# A two-helix minibinder against a nuclear transport factor 2 family protein

Target, from *Novosphingobium bradum* (possibly one domain of the protein): MTLEELIARESIRDTLAVVSRAGDHLDVEAYVGSFTPDGLLEYGTRLHNAGREAIRAWMEGARRHADKRGLIRHNVTSTCIELTGPVGAPTGAQVRSYYHVYTGIGPDHFGWYEDRFEPCEGRWLLAHRAVGVDWVSPESRFAPRQ

Starting binder, 69 residues: SKKLKKIMDGIMDKIAPILNALKAALAAVEAKYPGSKSPDVLKTIETLNEAIDEAKLILLRYPMNHEKR

Here is the predicted structure of the unmutated complex.
Amino acid sequence: MTLEELIARESIRDTLAVVSRAGDHLDVEAYVGSFTPDGLLEYGTRLHNAGREAIRAWMEGARRHADKRGLIRHNVTSTCIELTGPVGAPTGAQVRSYYHVYTGIGPDHFGWYEDRFEPCEGRWLLAHRAVGVDWVSPESRFAPRQ
Amino acid sequence: SKKLKKIMDGIMDKIAPILNALKAALAAVEAKYPGSKSPDVLKTIETLNEAIDEAKLILLRYPMNHEKR
């Protein structure tokens, strides 16, 4: 592993932490700045936020409902980083991780991120994040209403 | 049931373009009246944002409960 590869991997892990904490604290600019200018944030097959302006609007939507939100913590675990491009001089990365969301009910929901990172603005930033869900607590505000 | 899932998938496919149309309408209002303090313009923006937020919630909640890997 070259120094350039080690720096890329470390920067990726820092960005994963920054974006999750920014989301939890409704730090809109830190969240948006964790994506490349044309970055894509995608929930399932139908909800796409393309580019920083769309992602900002997504986060401003969350901020409009901050009074309903309460305690929330996204924990990112089991991170697998695959550097792509020239050997020893990566130009991208495919990154897979699990996330677990805790709220006032405790475990709320969990799932996975499938991420693409690339060098941008002296960091490694999210060019694409696909968000999936594996489980939702029956007590979650995202559970089906019965 | 697979039949109910297909019906719900069809409904979600119709909601997704509605969300895009609402976003476009908001962008058009903001472009036509940049920085406006008109109560009518501000109320229109608020109404569009509320509609956008509801559509986003529907499109978020459905895959969280129905589109698992």

The site includes a protruding loop arginine (Arg46), a helix bearing Trp58, Arg64 and His65, strands bearing Tyr43, Leu47 and Val131 to Val136, and a loop from Arg141 to Arg145. The binder's second helix makes most of the contacts, while its first helix and tail flank target Arg46. All structures and outcomes here are computed, not measured, so every effect on binding is a prediction.

Mutations are always in the binder, and target residues are marked as such.

## The tail and the target's arginines

What does Ala16→Gly + Asn65→Gln + Arg69→Gly do to the starting design? Ala16 grazes target Arg46. Asn65 hydrogen-bonds to the backbone of target Phe142 and touches Pro144, while Arg69 lies against target Trp112 and pairs with Glu114.

The calculation disfavors this design and cannot place it reliably. Losing the terminal arginine's contacts could matter, as could a flexible glycine within a helix.

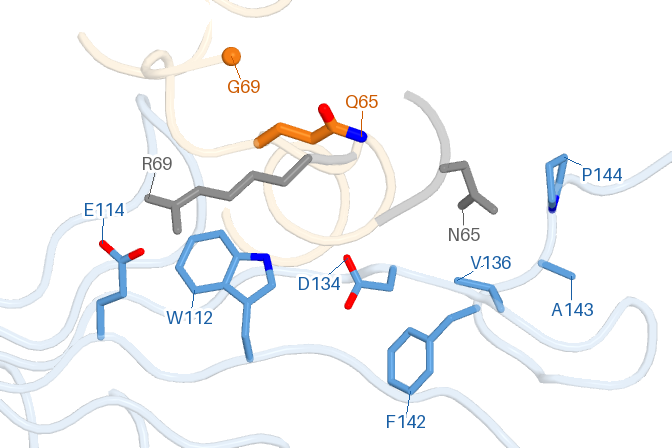
Asn65→Gln and Arg69→Gly, overlaid on the earlier pose near target Trp112, Glu114 and Phe142, with old side chains gray, new ones orange and target residues blue. Dashes in these pictures mark polar contacts in a single prediction; the text follows the consensus of the predictions, so the two can differ.

How does Ala16→Phe + Asn49→His + Glu67→Asn compare? Ala16 sits at the edge of target Arg46, Glu67 forms a salt bridge with that arginine, and Asn49 rests against target Arg64.

It is strongly disfavored, with no dependable binding position. A phenyl ring might crowd Arg46, but the mutations cannot be judged separately.

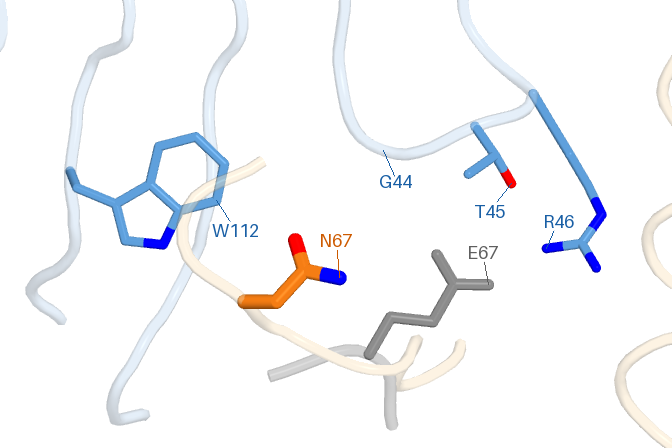
Glu67→Asn, overlaid on the earlier pose beside target Gly44, Thr45 and Arg46.

What follows from Asp13→Glu + Asp53→Val + Glu67→Gln? Asp13 and Glu67 both pair with target Arg46. Asp53 forms a salt bridge with target Arg64 and hydrogen-bonds to His65.

The calculation strongly disfavors the result, and its placement is uncertain. Removing negative charge opposite an arginine-rich surface is a plausible cause, especially as valine can make neither of Asp53's polar interactions.

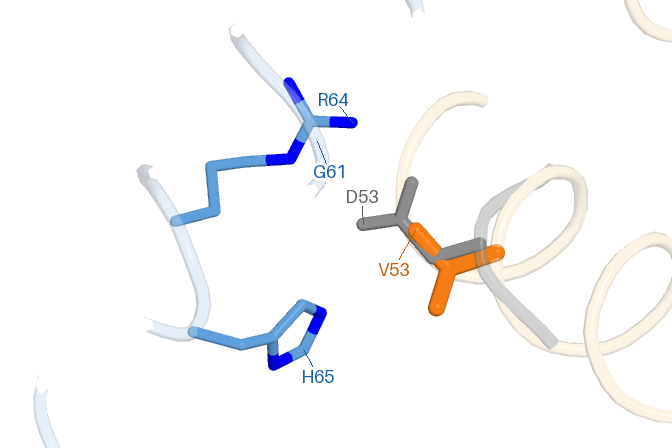
Asp53→Val, overlaid on the earlier pose near target Gly61, Arg64 and His65.

## The face of the second helix

Can the interface take Asn49→Ala + Leu59→Glu + Arg61→Trp? Asn49 touches target Arg64, and Leu59 covers target Arg46 and Leu47. Arg61 lies on target Phe142 and hydrogen-bonds to the Arg141 backbone, close to the like charge of Arg145.

This design is heavily disfavored and has no trustworthy pose. Glutamate may be poorly suited beside target Leu47, and tryptophan may not reproduce the arginine's hydrogen bond.

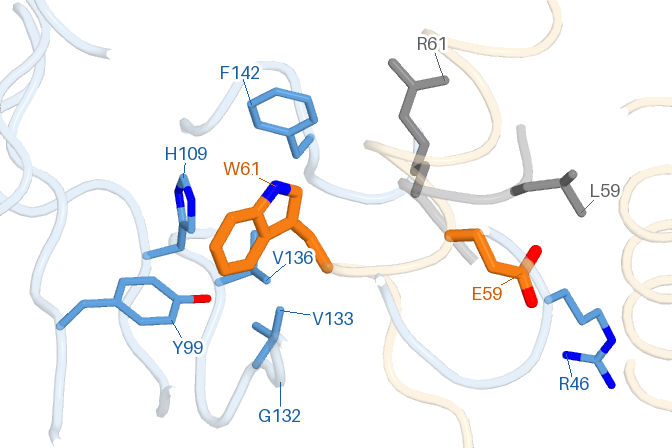
Arg61→Trp and Leu59→Glu, overlaid on the earlier pose among target Arg46, His109, Val133 and Phe142.

What about Asp53→Gln + Leu60→Ile + Lys68→Arg? Asp53 engages target Arg64 and His65, Leu60 nestles against target Tyr43 and Phe142, and Lys68 touches target Asp134.

The calculation strongly disfavors these mutations and leaves the pose unresolved. They look conservative, but glutamine lacks the charge for a salt bridge, and isoleucine branches closer to the backbone than leucine.

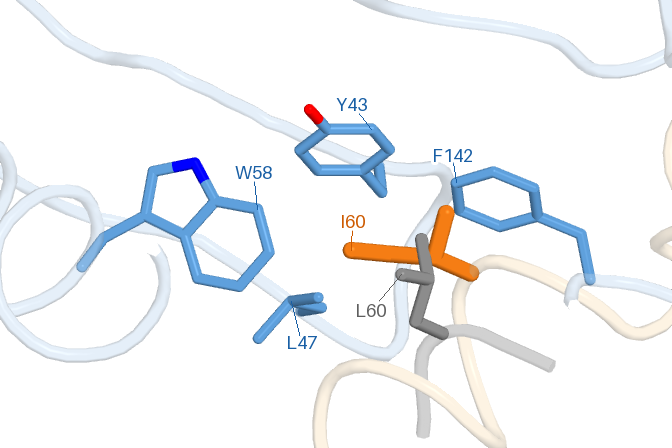
Leu60→Ile near target Tyr43, Leu47, Trp58 and Phe142.

Where does Pro17→Ala + Leu57→Met + Glu67→Asp lead? Pro17, in the first helix, has no lasting target contact. Leu57 touches target Phe142, and Glu67 pairs with target Arg46.

The design is strongly favored and becomes the best design so far, with all three mutations carried forward. Met57 stays against Phe142, while Ala17 and Asp67 make no steady contact, so Glu67's salt bridge appears dispensable. Ala16 now settles against target Arg46 and Leu60 reaches target Trp58, though Met64 leaves target His109. Replacing proline may regularize the helix, but no mutation is tested alone.

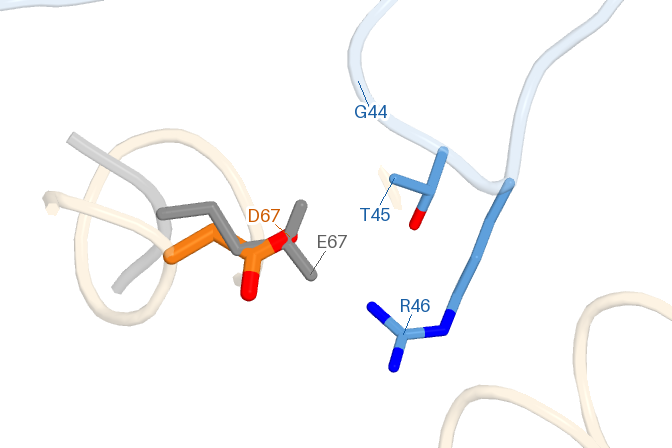
Glu67→Asp beside target Gly44, Thr45 and Arg46.

Starting from that design, what does Asp13→Gln + Asn49→Gln + Leu59→Phe do? Asp13 pairs with target Arg46, Asn49 hydrogen-bonds to target Arg64, and Leu59 lies against target Arg46 and Leu47.

It is strongly disfavored, and no reliable pose emerges. Taking away a charge and adding bulk around the same arginine may disturb the fit.

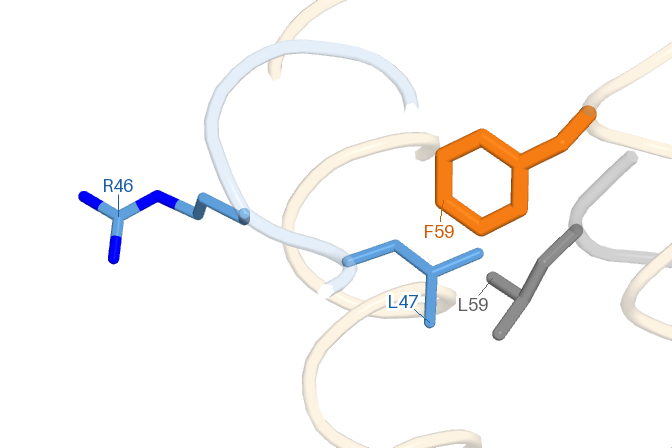
Leu59→Phe next to target Arg46 and Leu47.

## The strands and the Phe142 loop

What happens with Ser38→Asp + Lys43→Arg + Pro63→His? None of the original residues touches the target consistently. Ser38 is in the binder's connecting loop, and the others are in its second helix.

The calculation strongly favors this design, and all three mutations pass into the new best design so far. His63 fits against target Tyr43 and Gly44 and hydrogen-bonds to the Val131 backbone. Arg61 gains contact with target Ala143, including a backbone hydrogen bond, and Met64 regains target His109, although Leu60 leaves Trp58. Since Asp38 and Arg43 make no lasting contact, His63 is the likeliest contributor, perhaps helped by the removal of a helical proline.

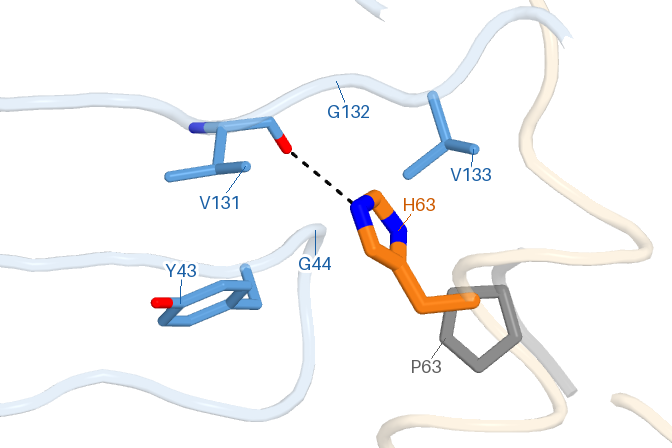
Pro63→His among target Tyr43, Gly44 and Val131 to Val133.

How does Glu30→Lys + Lys56→Glu + Asn65→Val fare? Glu30 has no steady target partner, Lys56 lies along target Trp58, and Asn65 meets target Pro144 and the Phe142 backbone.

The calculation is essentially indifferent, and the best design so far stays. Glu56 touches target Trp58 and Leu47, suggesting that the side chain's carbon stem matters more than its charge. Val65 keeps Pro144 but loses the hydrogen bond, and Arg61 loses target Ala143. These losses seem tolerable, unless another change offsets them.

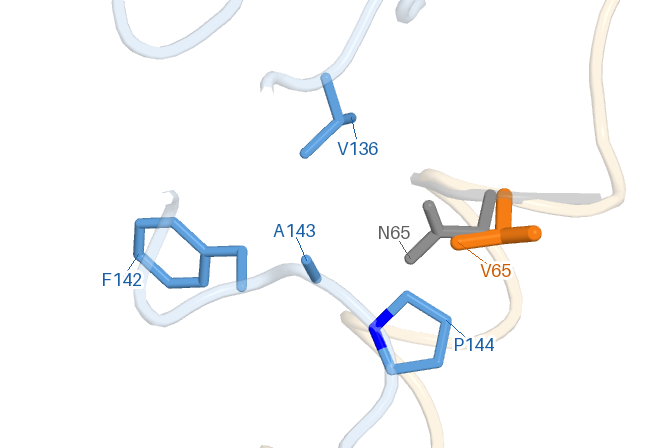
Asn65→Val near target Val136, Phe142, Ala143 and Pro144.

What is the effect of Met12→Glu + Glu50→Gln + Arg61→Val? Met12 rests on target Arg46, and Glu50 has no lasting contact. Arg61 lies across target Phe142 and Ala143, hydrogen-bonding to the backbones of Arg141 and Ala143.

This combination is strongly disfavored. Glu12 touches Arg46 without forming a salt bridge, Gln50 stays free, and Val61 retains only Phe142. The lost backbone hydrogen bonds are a likely cost, since valine's side chain has no donor.

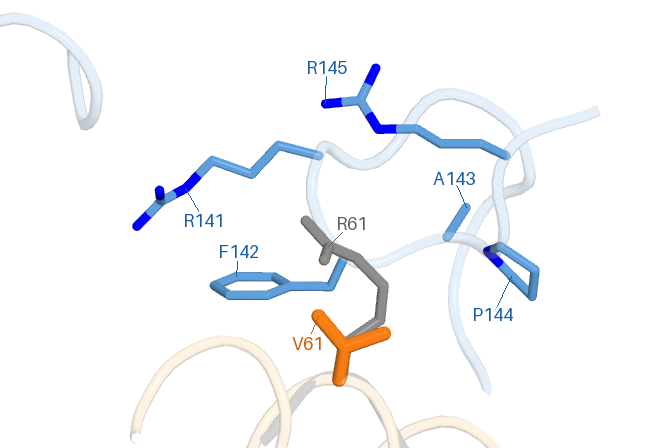
Arg61→Val beside the target loop from Arg141 to Arg145.

How does the site respond to Asp53→Gly + Leu59→Phe + Arg61→Glu? Asp53 holds target Arg64 and His65, Leu59 meets target Arg46 and Leu47, and Arg61 grips the target's Phe142 loop.

The calculation disfavors it by a wide margin. Gly53 loses its partners, Phe59 keeps only Arg46, and Glu61 merely brushes Phe142. Lys56 gains target Leu47 and Asn49, while Met57 shifts from target Phe142 to Trp58. An acid might seem apt near target Arg145, but it cannot donate hydrogen bonds to backbone carbonyls as arginine can.

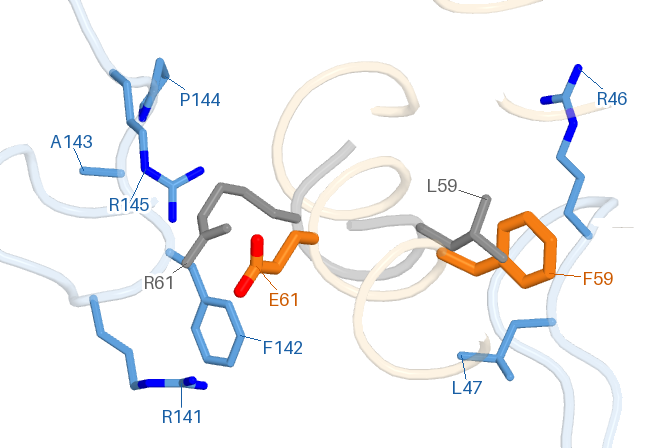
Arg61→Glu and Leu59→Phe with target Arg46, Leu47 and Arg141 to Arg145.

What comes of Asp9→Trp + Leu60→Ile + Arg61→Tyr? Asp9 binds target Arg46 through a salt bridge and a backbone hydrogen bond. Leu60 sits among target Tyr43, Leu47 and Phe142, and Arg61 bonds to the neighboring loop.

The design is strongly disfavored. Trp9 keeps the backbone bond and lies against Arg46, Ile60 adds target Trp58, and Tyr61 touches only Phe142, which Met57 leaves. Aromatic contact apparently fails to replace the lost salt bridge and hydrogen bonds.

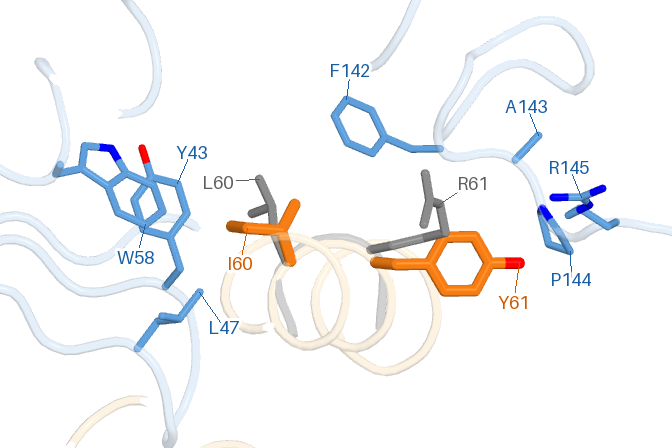
Leu60→Ile and Arg61→Tyr near target Tyr43, Leu47, Trp58 and Phe142.

## Around the Trp58 helix and Tyr43

How does Asp53→Val + Lys56→His + Arg61→Ser rank? Asp53 pairs with target Arg64 and His65, Lys56 leans on target Trp58, and Arg61 spans target Arg141 to Ala143.

Here the calculation is strongly unfavorable. Val53 touches only target Gly61, and Ser61 scarcely reaches Phe142. His56 contacts target Leu47 and Trp58 and hydrogen-bonds to target Asn49, while the binder's Glu50 takes over Arg64 and His65. These new interactions seem insufficient to replace those of Asp53 and Arg61.

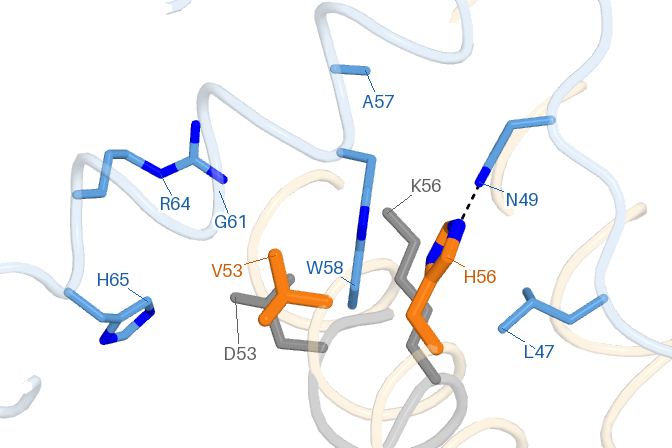
Asp53→Val and Lys56→His near target Leu47, Asn49, Trp58, Gly61, Arg64 and His65.

What does Asp13→Val + Lys56→Gln + Leu60→Ile change? Asp13 forms a salt bridge with target Arg46, Lys56 touches target Trp58, and Leu60 meets target Tyr43, Leu47 and Phe142.

The design is disfavored. Gln56 and Ile60 keep the same partners, but Val13 offers Arg46 only nonpolar contact. Asp9 and Leu59 also lose that arginine, which now meets Tyr62 and Asp67. This rearrangement around Arg46 is the most visible explanation.

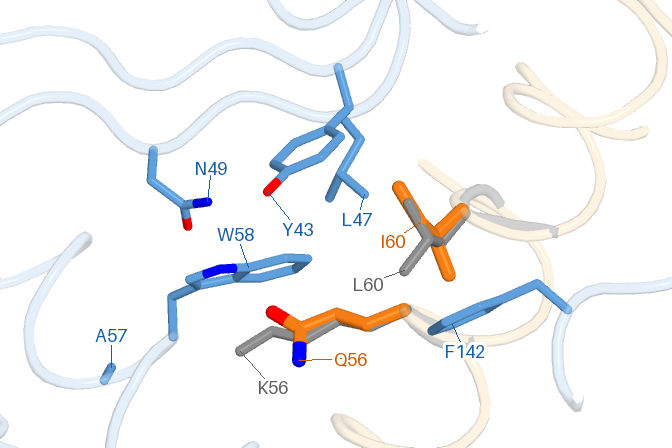
Leu60→Ile and Lys56→Gln near target Tyr43, Leu47, Trp58 and Phe142.

What results from Leu60→Met + Arg61→Leu + His63→Ser? Leu60 lies among target Tyr43, Leu47 and Phe142. Arg61 bonds to the backbone of the target's Phe142 loop, and His63 to that of target Val131.

The calculation strongly disfavors the set. Met60 trades Phe142 for target Trp58, Leu61 keeps only Phe142, and Ser63 just grazes target Gly44. Leucine's side chain cannot hydrogen-bond and serine is probably too short, leaving both stretches of backbone without their partners.

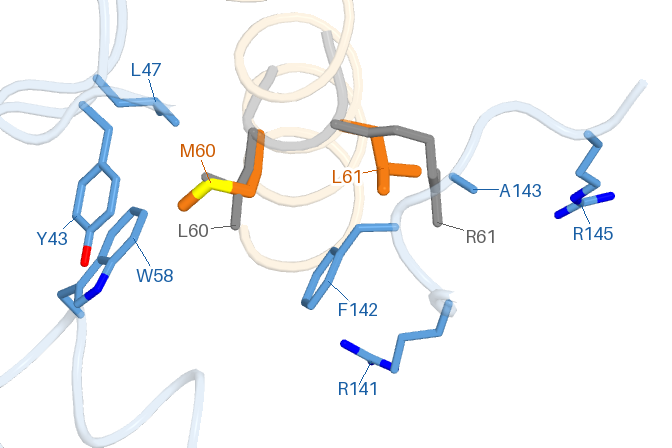
Leu60→Met and Arg61→Leu with target Tyr43, Leu47, Trp58, Arg141 and Phe142.

How is Asn49→Trp + His63→Leu + Asn65→Ile received? The original residues hydrogen-bond to target Arg64, the Val131 backbone and the Phe142 backbone, respectively.

This design is strongly disfavored. Trp49 spreads across target Ala57, Glu60, Gly61 and Arg64, Leu63 keeps target Tyr43 and Gly44, and Ile65 keeps target Pro144, but none preserves its hydrogen bond. Arg61 also loses target Ala143, and new polar contacts from Lys23, Glu46 and Asp67 do not make up the difference. Because valine was tolerated at position 65, suspicion falls more on positions 49 and 63.

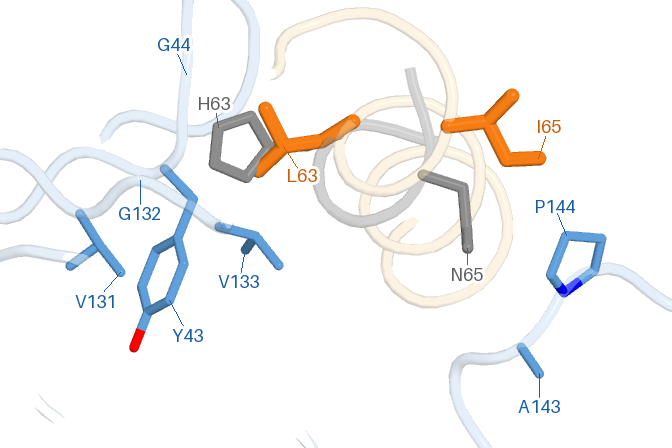
His63→Leu and Asn65→Ile near target Tyr43, Gly44, Val131 and Pro144.

## What the target wants

The best design overall carries Pro17→Ala + Ser38→Asp + Lys43→Arg + Leu57→Met + Pro63→His + Glu67→Asp. The calculation strongly favors it over the start and models its interface confidently.

Its sequence: SKKLKKIMDGIMDKIAAILNALKAALAAVEAKYPGSKDPDVLRTIETLNEAIDEAKMILLRYHMNHDKR

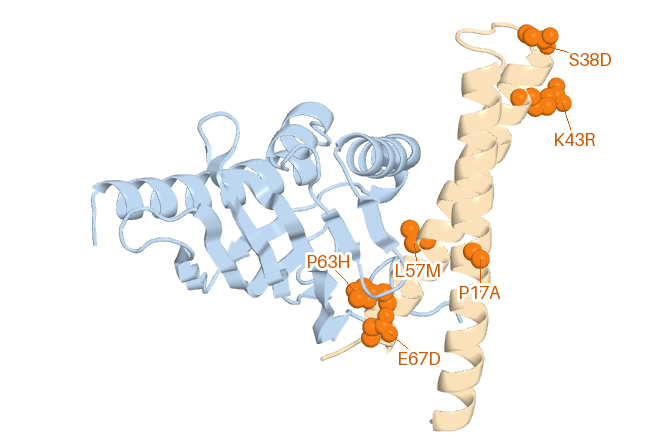
The whole final complex, with the target pale blue, the binder pale orange and side chains that differ from the start as orange spheres.

The predictions favor a nonpolar core edged with specific polar contacts, although mutations always came in groups, so individual roles remain inferences. In the binder, Met57, Leu60 and Met64 surround target Phe142, with Leu60 also reaching Tyr43 and Leu47, and Met64 reaching His109, Val133 and Val136. Leu59 covers target Arg46 and Leu47.

The target's arginines appear to want acids: Asp9 and Asp13 for Arg46, with Met12 and Ala16 alongside, and Asp53 for Arg64 and His65, supported by the binder's Asn49. Exposed target backbone suits hydrogen-bonding side chains, namely Arg61 at the Phe142 loop and His63 at Val131. Every design replacing Asp53, Arg61 or His63 is strongly disfavored.

Positions 56, 65 and 67 look more permissive. The predictions argue against trading the key polar contacts for hydrophobic bulk, and lean toward helices free of proline at positions 17 and 63.